The surface this binder covers is a patch of strands and neighboring loops, with a helix at its edge, on a DUF2513 domain-containing protein from Lactobacillales. Our binder is a helical miniprotein of 87 residues. Structures and outcomes alike are computed, so every effect on binding is a prediction that no experiment has tested.

Here is the target: MKLNVDCVRDLLISCEELPYDSHPTLDYFFGSDVLPNYSKEDISYSMEKLVEAGFIEFKVIRSLGGPSFDGIFLNISWKGHELLDTIRSETVWNKTKDKISNTVGSASIQIIGAVASSISTKLLGL

And here is the starting binder: SEEFERDLKFMVQEALKFLKEKDRELYELAKKIVKYMDLNEDMAAFVVGMYLKYDKEEKILALLEKYRDDEDAYLIVLFYYQKLKAQ

The predicted pose of the binder on its target:
């Protein structure tokens, strides 16, 4: 399944909007006002990849007959906050997507973060 | 924890005894499933599901309080409480 990068960004925003020490299940995000146009599959896959990459701390929980990925949100990691702060800018985000689309066509979340950081540095004249 | 696993195993057996008298069809299905419940997650799903089905929500809250300092146990119970209550 291809990663929906806009879903990744909006999912991080949805996580940031949670109150401190809030631990919702994955199902909360399916109904989130920030994520109204994404399928459950996109949200689930985006969360799974953010967790694998270390941007979100998440307790993976499964039972007999349950989905392959499910669980409870714990926190955004320090690394996740740095990513979100970089891609929050609409200017940086649009340039990041254009760069990835024009060179490699798709990228992992780590590569997206690296490209976004490079663009942010360039915009600051560094 | 070992204590949490022992509690879950006990509660699964008590739930089976209850079902045997209250709902023979569900008892026979549950009996088949129990042999495949190798993990605390599986047992917690069964126990929390049973407590919600028979209006025993206070027992779930008691588990959350008992294990409030055992993060893994607490999160497993909290997950299934939220997950199954929303259904």
């Amino acid at each position: 399944m291809k990663l929906n990068v806009d879903c990744v960004r909006d999912l991080l925003i949805s996580c940031e909007e949670l109150p401190y020490d809030s631990h919702p299940t994955l199902d909360y995000f399916f109904g989130s006002d920030v994520l109204p146009n994404y399928s459950k599959e996109d949200i689930s896959y985006s969360m799974e990849k953010l967790v694998e990459a270390g941007f979100i701390e998440f307790k993976v929980i499964r039972s007999l007959g349950g989905p392959s990925f499910d669980g409870i949100f714990l926190n955004i990691s320090w690394k996740g906050h740095e990513l979100l702060d970089t891609i929050r800018s609409e200017t940086v985000w649009n340039k990041t997507k254009d760069k990835i689309s024009n060179t490699v066509g798709s990228a992992s979340i780590q590569i997206i973060g690296a490209v976004a950081s490079s663009i942010s540095t360039k915009l600051l004249g560094l | 924890s070992e204590e949490f696993e022992r509690d879950l195993k006990f509660m699964v057996q008590e739930a089976l005894k209850f079902l045997k008298e209250k709902d023979r069809e569900l008892y026979e299905l549950a009996k088949k499933i129990v042999k495949y419940m190798d993990l605390n997650e599986d047992m917690a799903a069964f126990v929390v599901g049973m407590y919600l089905k028979y209006d025993k929500e206070e027992k779930i809250l008691a588990l959350l309080e008992k294990y409030r300092d055992d993060e893994d146990a607490y999160l497993i119970v909290l997950f299934y409480y939220q997950k199954l209550k929303a259904q």

At the outset, the binder's fifth helix lays L75, L78, F79 and Y80 against the target, with Q82 adding a hydrogen bond and D72 and K83 forming salt bridges. From its third helix, E41 and D42 reach a target loop. We compare each trial with the reference, meaning the best design so far. Substitutions are always in the binder, and the residues they contact are the target's.

We begin with L78T and F79R, which together rank worse. In the reference, L78 rests on I72, and the F79 ring lies across T25, I61, D70 and G71. The variant cannot be placed reliably on the target. Polar and charged groups probably suit this patch poorly, though we cannot divide the blame.

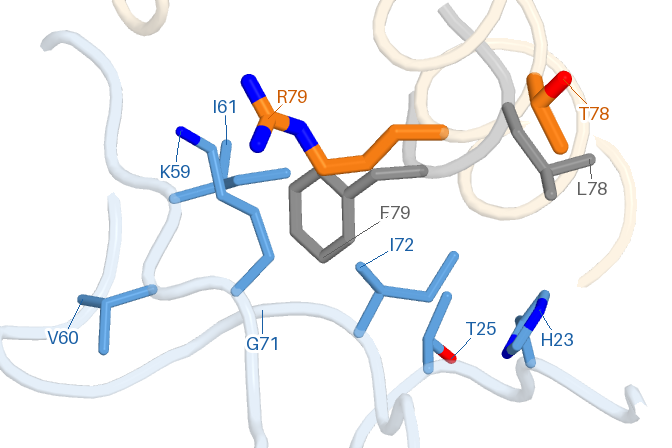
F79R and L78T overlaid on the reference pose near target T25, I61 and I72, with old side chains gray, new ones orange and target residues blue. Here and below, any dashes link polar atoms that lie close in one sampled model; the text counts only contacts that most of the models share.

D72N with F79A is predicted to be deleterious. Asparagine lacks the charge that pairs binder D72 with target K59, and alanine offers only a methyl group in place of the ring. Either loss could explain why the model finds no dependable binding arrangement.

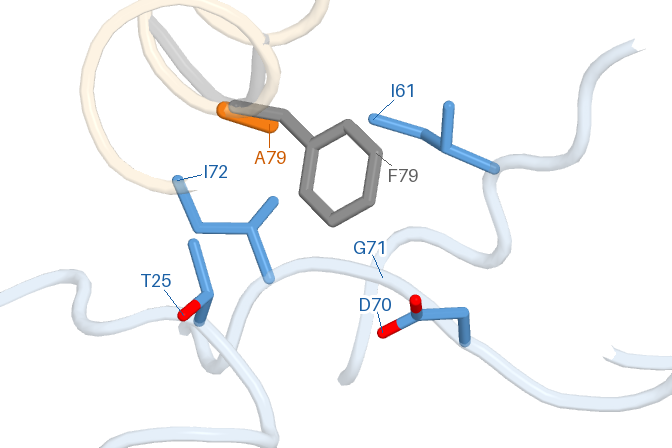
F79A overlaid on the reference pose, beside target T25, I61 and G71.

With A45E and L75K, computed binding goes down. A45 has no lasting contact, whereas L75 sits against K59, I72 and L74. The variant's position is uncertain, but a lysine here would plausibly bring positive charge close to both hydrophobic side chains and another lysine.

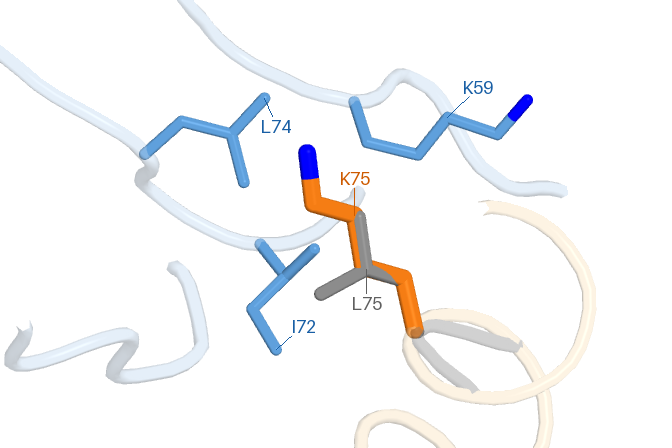
L75K overlaid on the reference pose, beside target K59, I72 and L74.

Next come I33L and L75F, and the pair ranks better. Position 33 gives up only a glancing touch on L64. F75 keeps I72 and L74 and trades K59 for H23, while binder F79 now reaches I72 too. The broader aromatic surface is the likelier cause, although it is not tested alone. This becomes our reference.

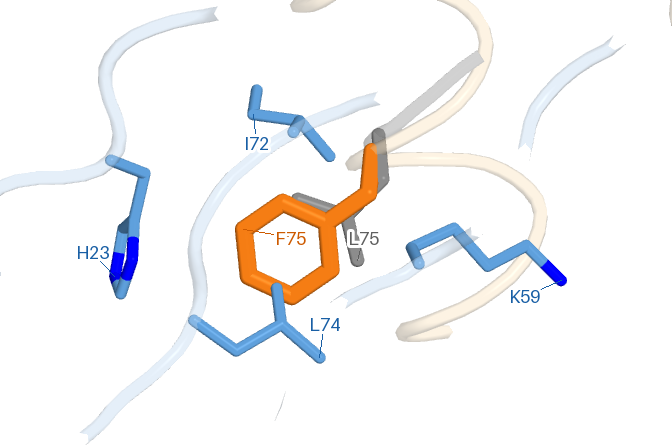
L75F among target H23, K59, I72 and L74.

Y36L with F79H ranks worse. L36 brushes L64, where the tyrosine had no steady contact. H79 hydrogen-bonds to the G71 backbone but loses T25 and D70. Elsewhere, binder Y80 picks up a hydrogen bond to S63, and K83 stops packing against D27. The smaller, more polar ring may cover this patch less well.

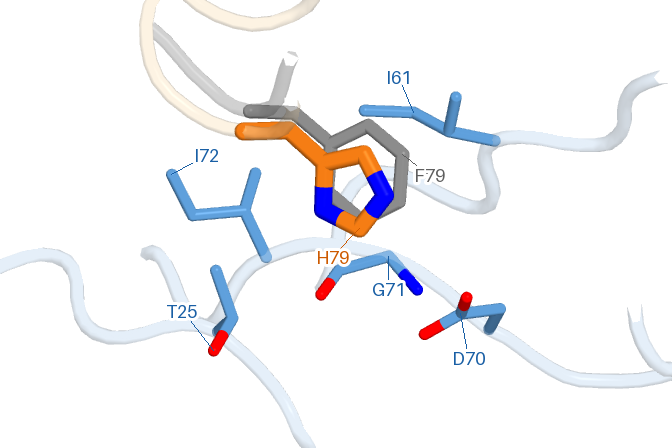
F79H beside target T25, I61, D70, G71 and I72.

Y36L with L39S is predicted to be beneficial. Again L36 grazes L64 and Y80 gains the bond to S63, while position 39, in a binder loop, has no regular target contact before or after. These contacts explain little, and the effect may lie within the binder itself. We carry both substitutions forward.

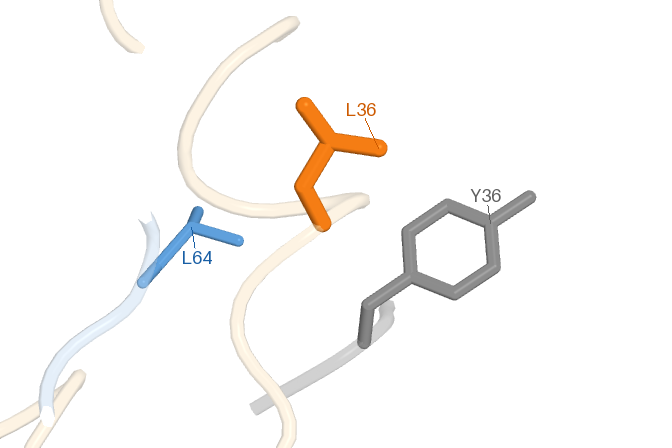
Y36L beside target L64.

For D72Y and F79L, computed binding goes down sharply, and the complex cannot be modeled with confidence. Tyrosine cannot keep the salt bridge to K59. Leucine is still hydrophobic, but lacks the flat face that F79 spreads from T25 to I72. Both could contribute.

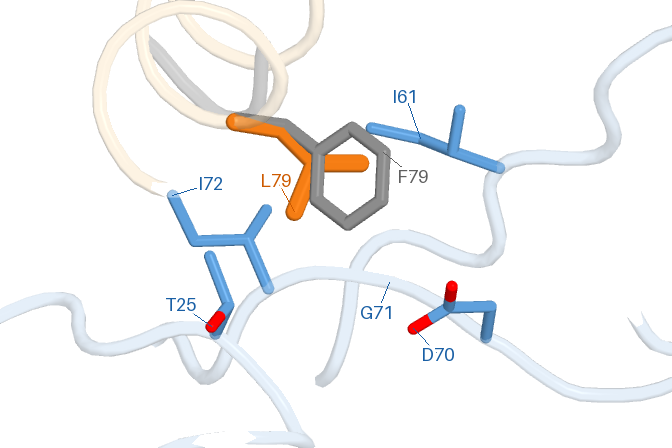
F79L overlaid on the reference pose, beside target T25, I61 and I72.

The combination of D42A and I76L ranks worse. Alanine loses both the packing on L64 and the hydrogen bond to its backbone. L76 turns a light touch on I61 into real packing, and Q82 and K83 gain contacts with P24 and T25, but E41 and Y80 let go of I61, and F79 of I72. Losing the loop anchor may outweigh the gains.

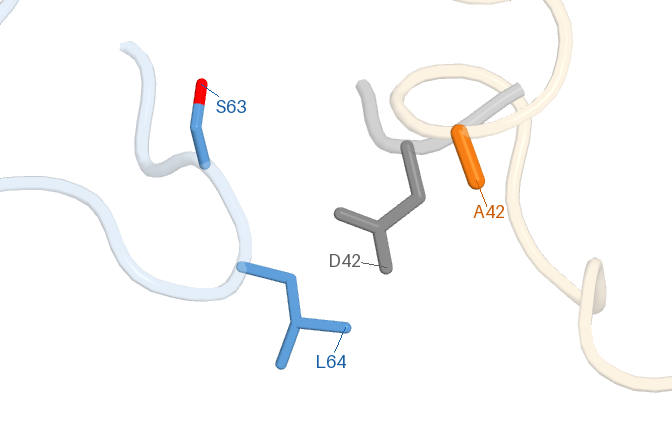
D42A beside target S63 and L64.

Now F79H alone, which is predicted to be deleterious. Histidine again bonds to the G71 backbone and drops T25 and D70, and binder Y80 loses its packing on S63. Here we can hold one substitution responsible. The new hydrogen bond apparently does not make up for replacing a nonpolar ring.

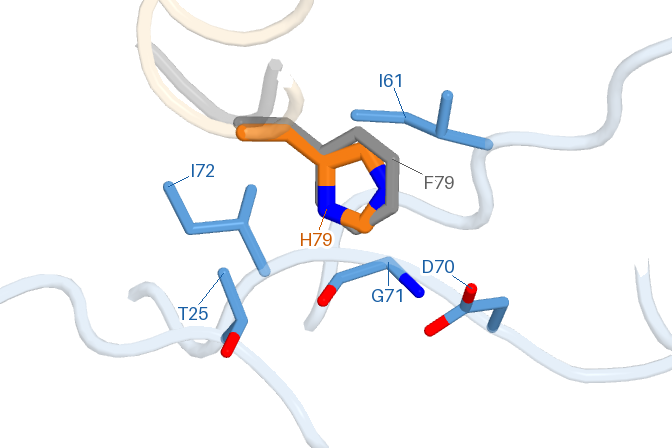
F79H against target I61, G71 and I72, with T25 and D70 nearby.

E41Y with Q82N ranks far worse. Tyrosine packs against I61, as the glutamate does. Asparagine, one carbon shorter than glutamine, loses the hydrogen bond to the H23 backbone and only skims H23, T25 and I72. Y80 also loses its packing on S63. Reach at position 82 seems important, though the bulky tyrosine may share the cost.

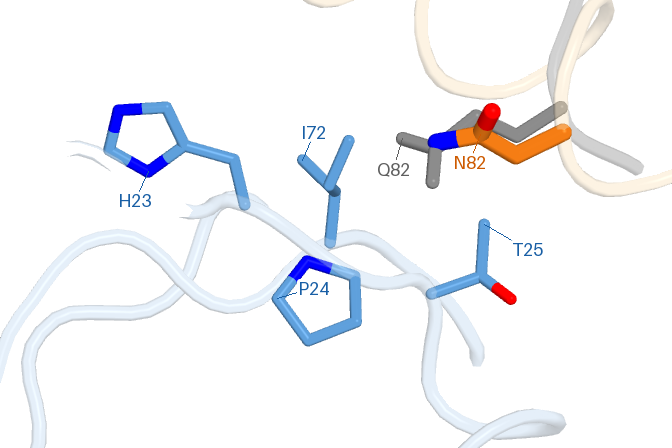
Q82N near target H23, P24, T25 and I72.

E41M with Y80K is predicted to be strongly deleterious. Both original residues lean on I61, and Y80 also packs against and hydrogen-bonds to S63. We get no trustworthy placement for the variant, so can only suspect that a flexible, charged lysine is a poor stand-in for the ring.

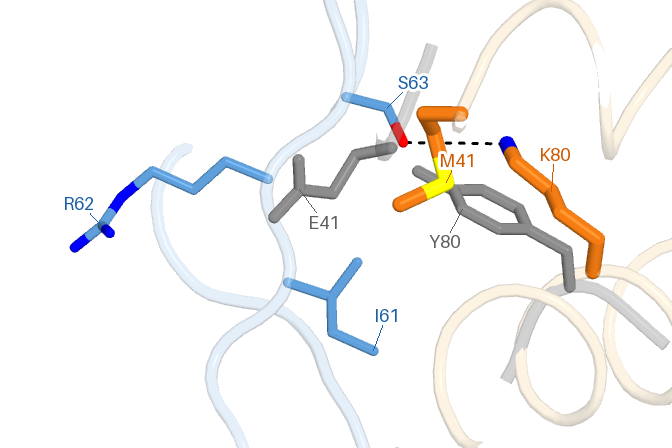
Y80K and E41M beside target I61, R62 and S63.

When we try L78V and Q82L, computed binding goes down. Valine keeps I72 and leucine keeps T25, but leucine's side chain cannot hydrogen-bond to the H23 backbone. New packing of L36 on L64 and of E41 on R62 does not rescue the design. As with asparagine, the missing bond is a reasonable suspect.

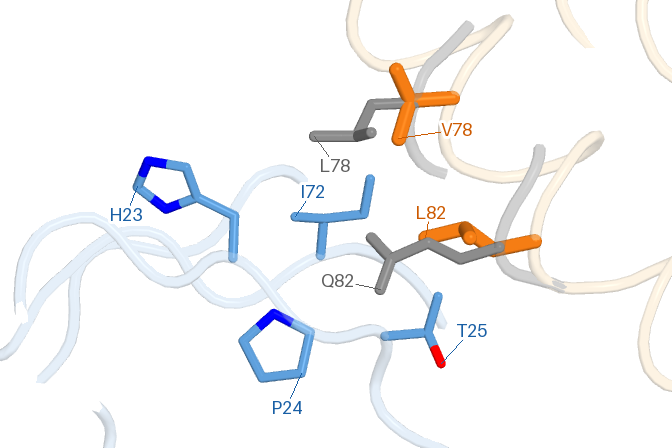
Q82L and L78V near target H23, P24, T25 and I72.

F75V with F79W ranks far worse, and the model settles on no credible pose. Valine may be too short to span H23, I72 and L74 as F75 does, while tryptophan may crowd the space F79 occupies over I61 and G71.

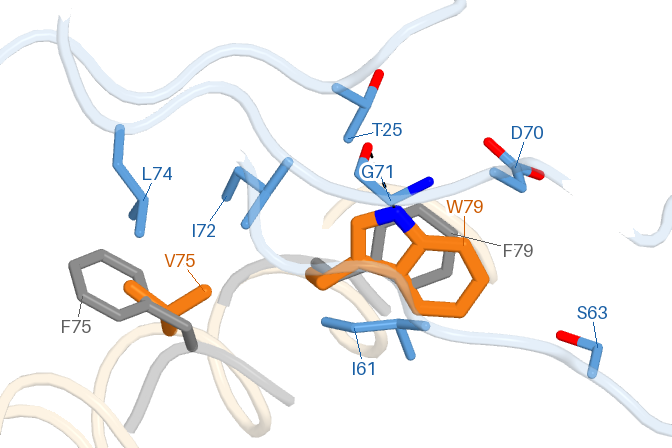
F79W and F75V overlaid on the reference pose, near target I61, G71, I72 and L74.

Y80F, on its own, is predicted to be beneficial. Removing the hydroxyl removes the hydrogen bond to S63, yet the ring still packs against I61 and S63. So the ring appears to do the useful work, and the bond may not repay the cost of taking a hydroxyl out of water. This is our new reference.

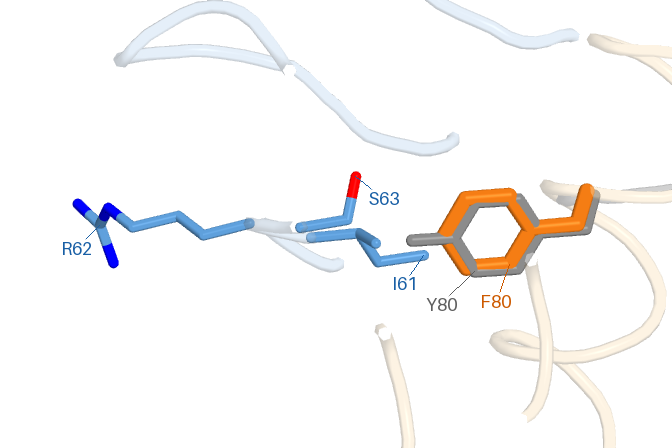
Y80F beside target I61, R62 and S63.

F75L with F79H ranks worse. Leucine returns to K59 and gives up H23. Histidine keeps I61 and G71 and bonds to the G71 backbone, but loses T25, D70 and I72, while K83 no longer packs on D27. Since F79H ranks worse even alone, we learn little about F75L itself.

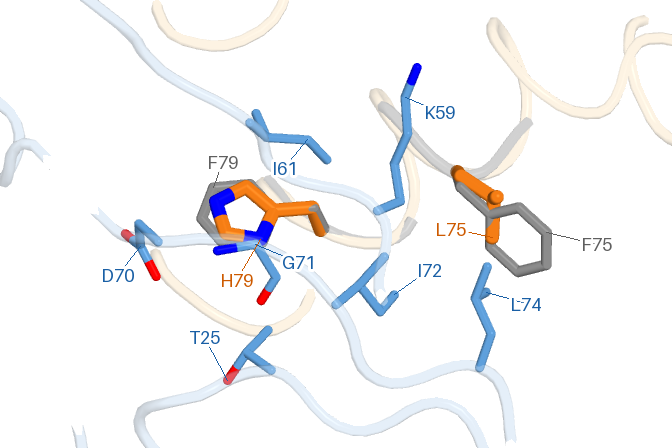
F79H and F75L near target K59, I61, G71, I72 and L74.

With M37F and F79H, computed binding again goes down. Position 37, in a loop, only grazes L64 with either side chain. H79 makes its backbone bond while shedding T25 and D70, and K83 loses its packing on D27. The histidine is the more probable cause.

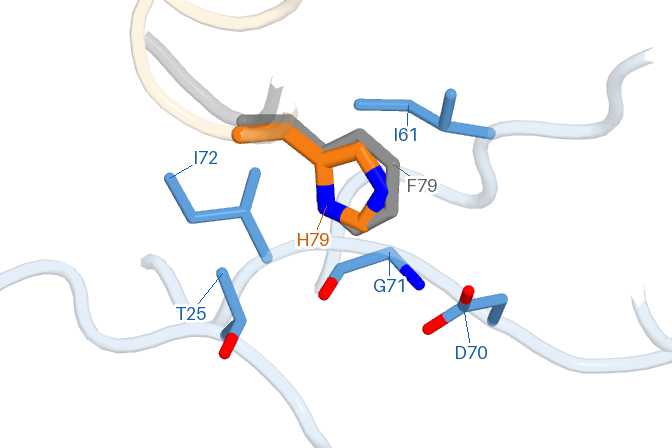
F79H with target T25, I61, D70, G71 and I72.

E41G with F79H is predicted to be deleterious. Glycine gives up I61 and merely brushes R62 and S63. This time H79 keeps T25 alongside its bond to G71, but D70 is lost, as is the packing of K83 on D27. Lost contact with T25 therefore may not be the whole problem with histidine.

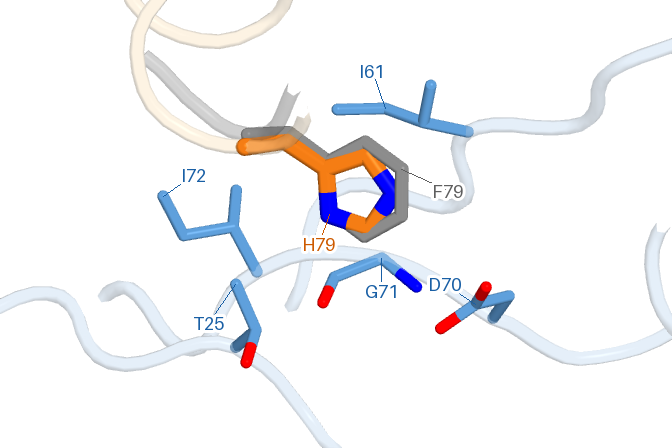
F79H among target T25, I61, D70, G71 and I72.

The best design overall carries I33L, Y36L, L39S, L75F and Y80F. It ranks far better than the start, and its interface is predicted with confidence.

Here is its sequence: SEEFERDLKFMVQEALKFLKEKDRELYELAKKLVKLMDSNEDMAAFVVGMYLKYDKEEKILALLEKYRDDEDAYFIVLFFYQKLKAQ

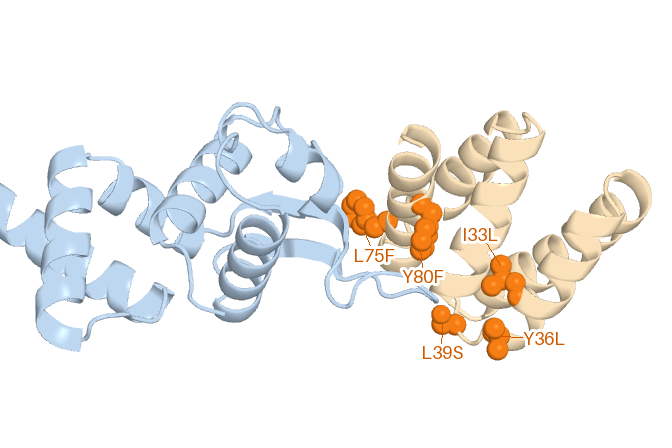
The whole final complex, with the target pale blue, the binder pale orange and side chains that differ from the start as orange spheres.

So what does this target want? The predictions favor three phenylalanines on one binder helix: F75 against target H23, I72 and L74, F79 across T25, I61, D70, G71 and I72, and F80 against I61 and S63. The evidence is most direct at 79, where phenylalanine beats histidine, and at 80, where it beats tyrosine. Binder L78 and I76 extend the packing to target I72 and K59.

Around that core, the models favor keeping polar side chains with the right reach and charge: Q82 for the target's H23 backbone, D42 for its L64 backbone, D72 for K59, and K83 for D27 and D70, with E41 resting on I61. That advice is less certain, because these positions change only in pairs, and K83 never changes. What the predictions suggest avoiding is charge at 75, 79 or 80, a smaller or larger side chain at 79, and trading nonpolar ring contact for an extra hydrogen bond.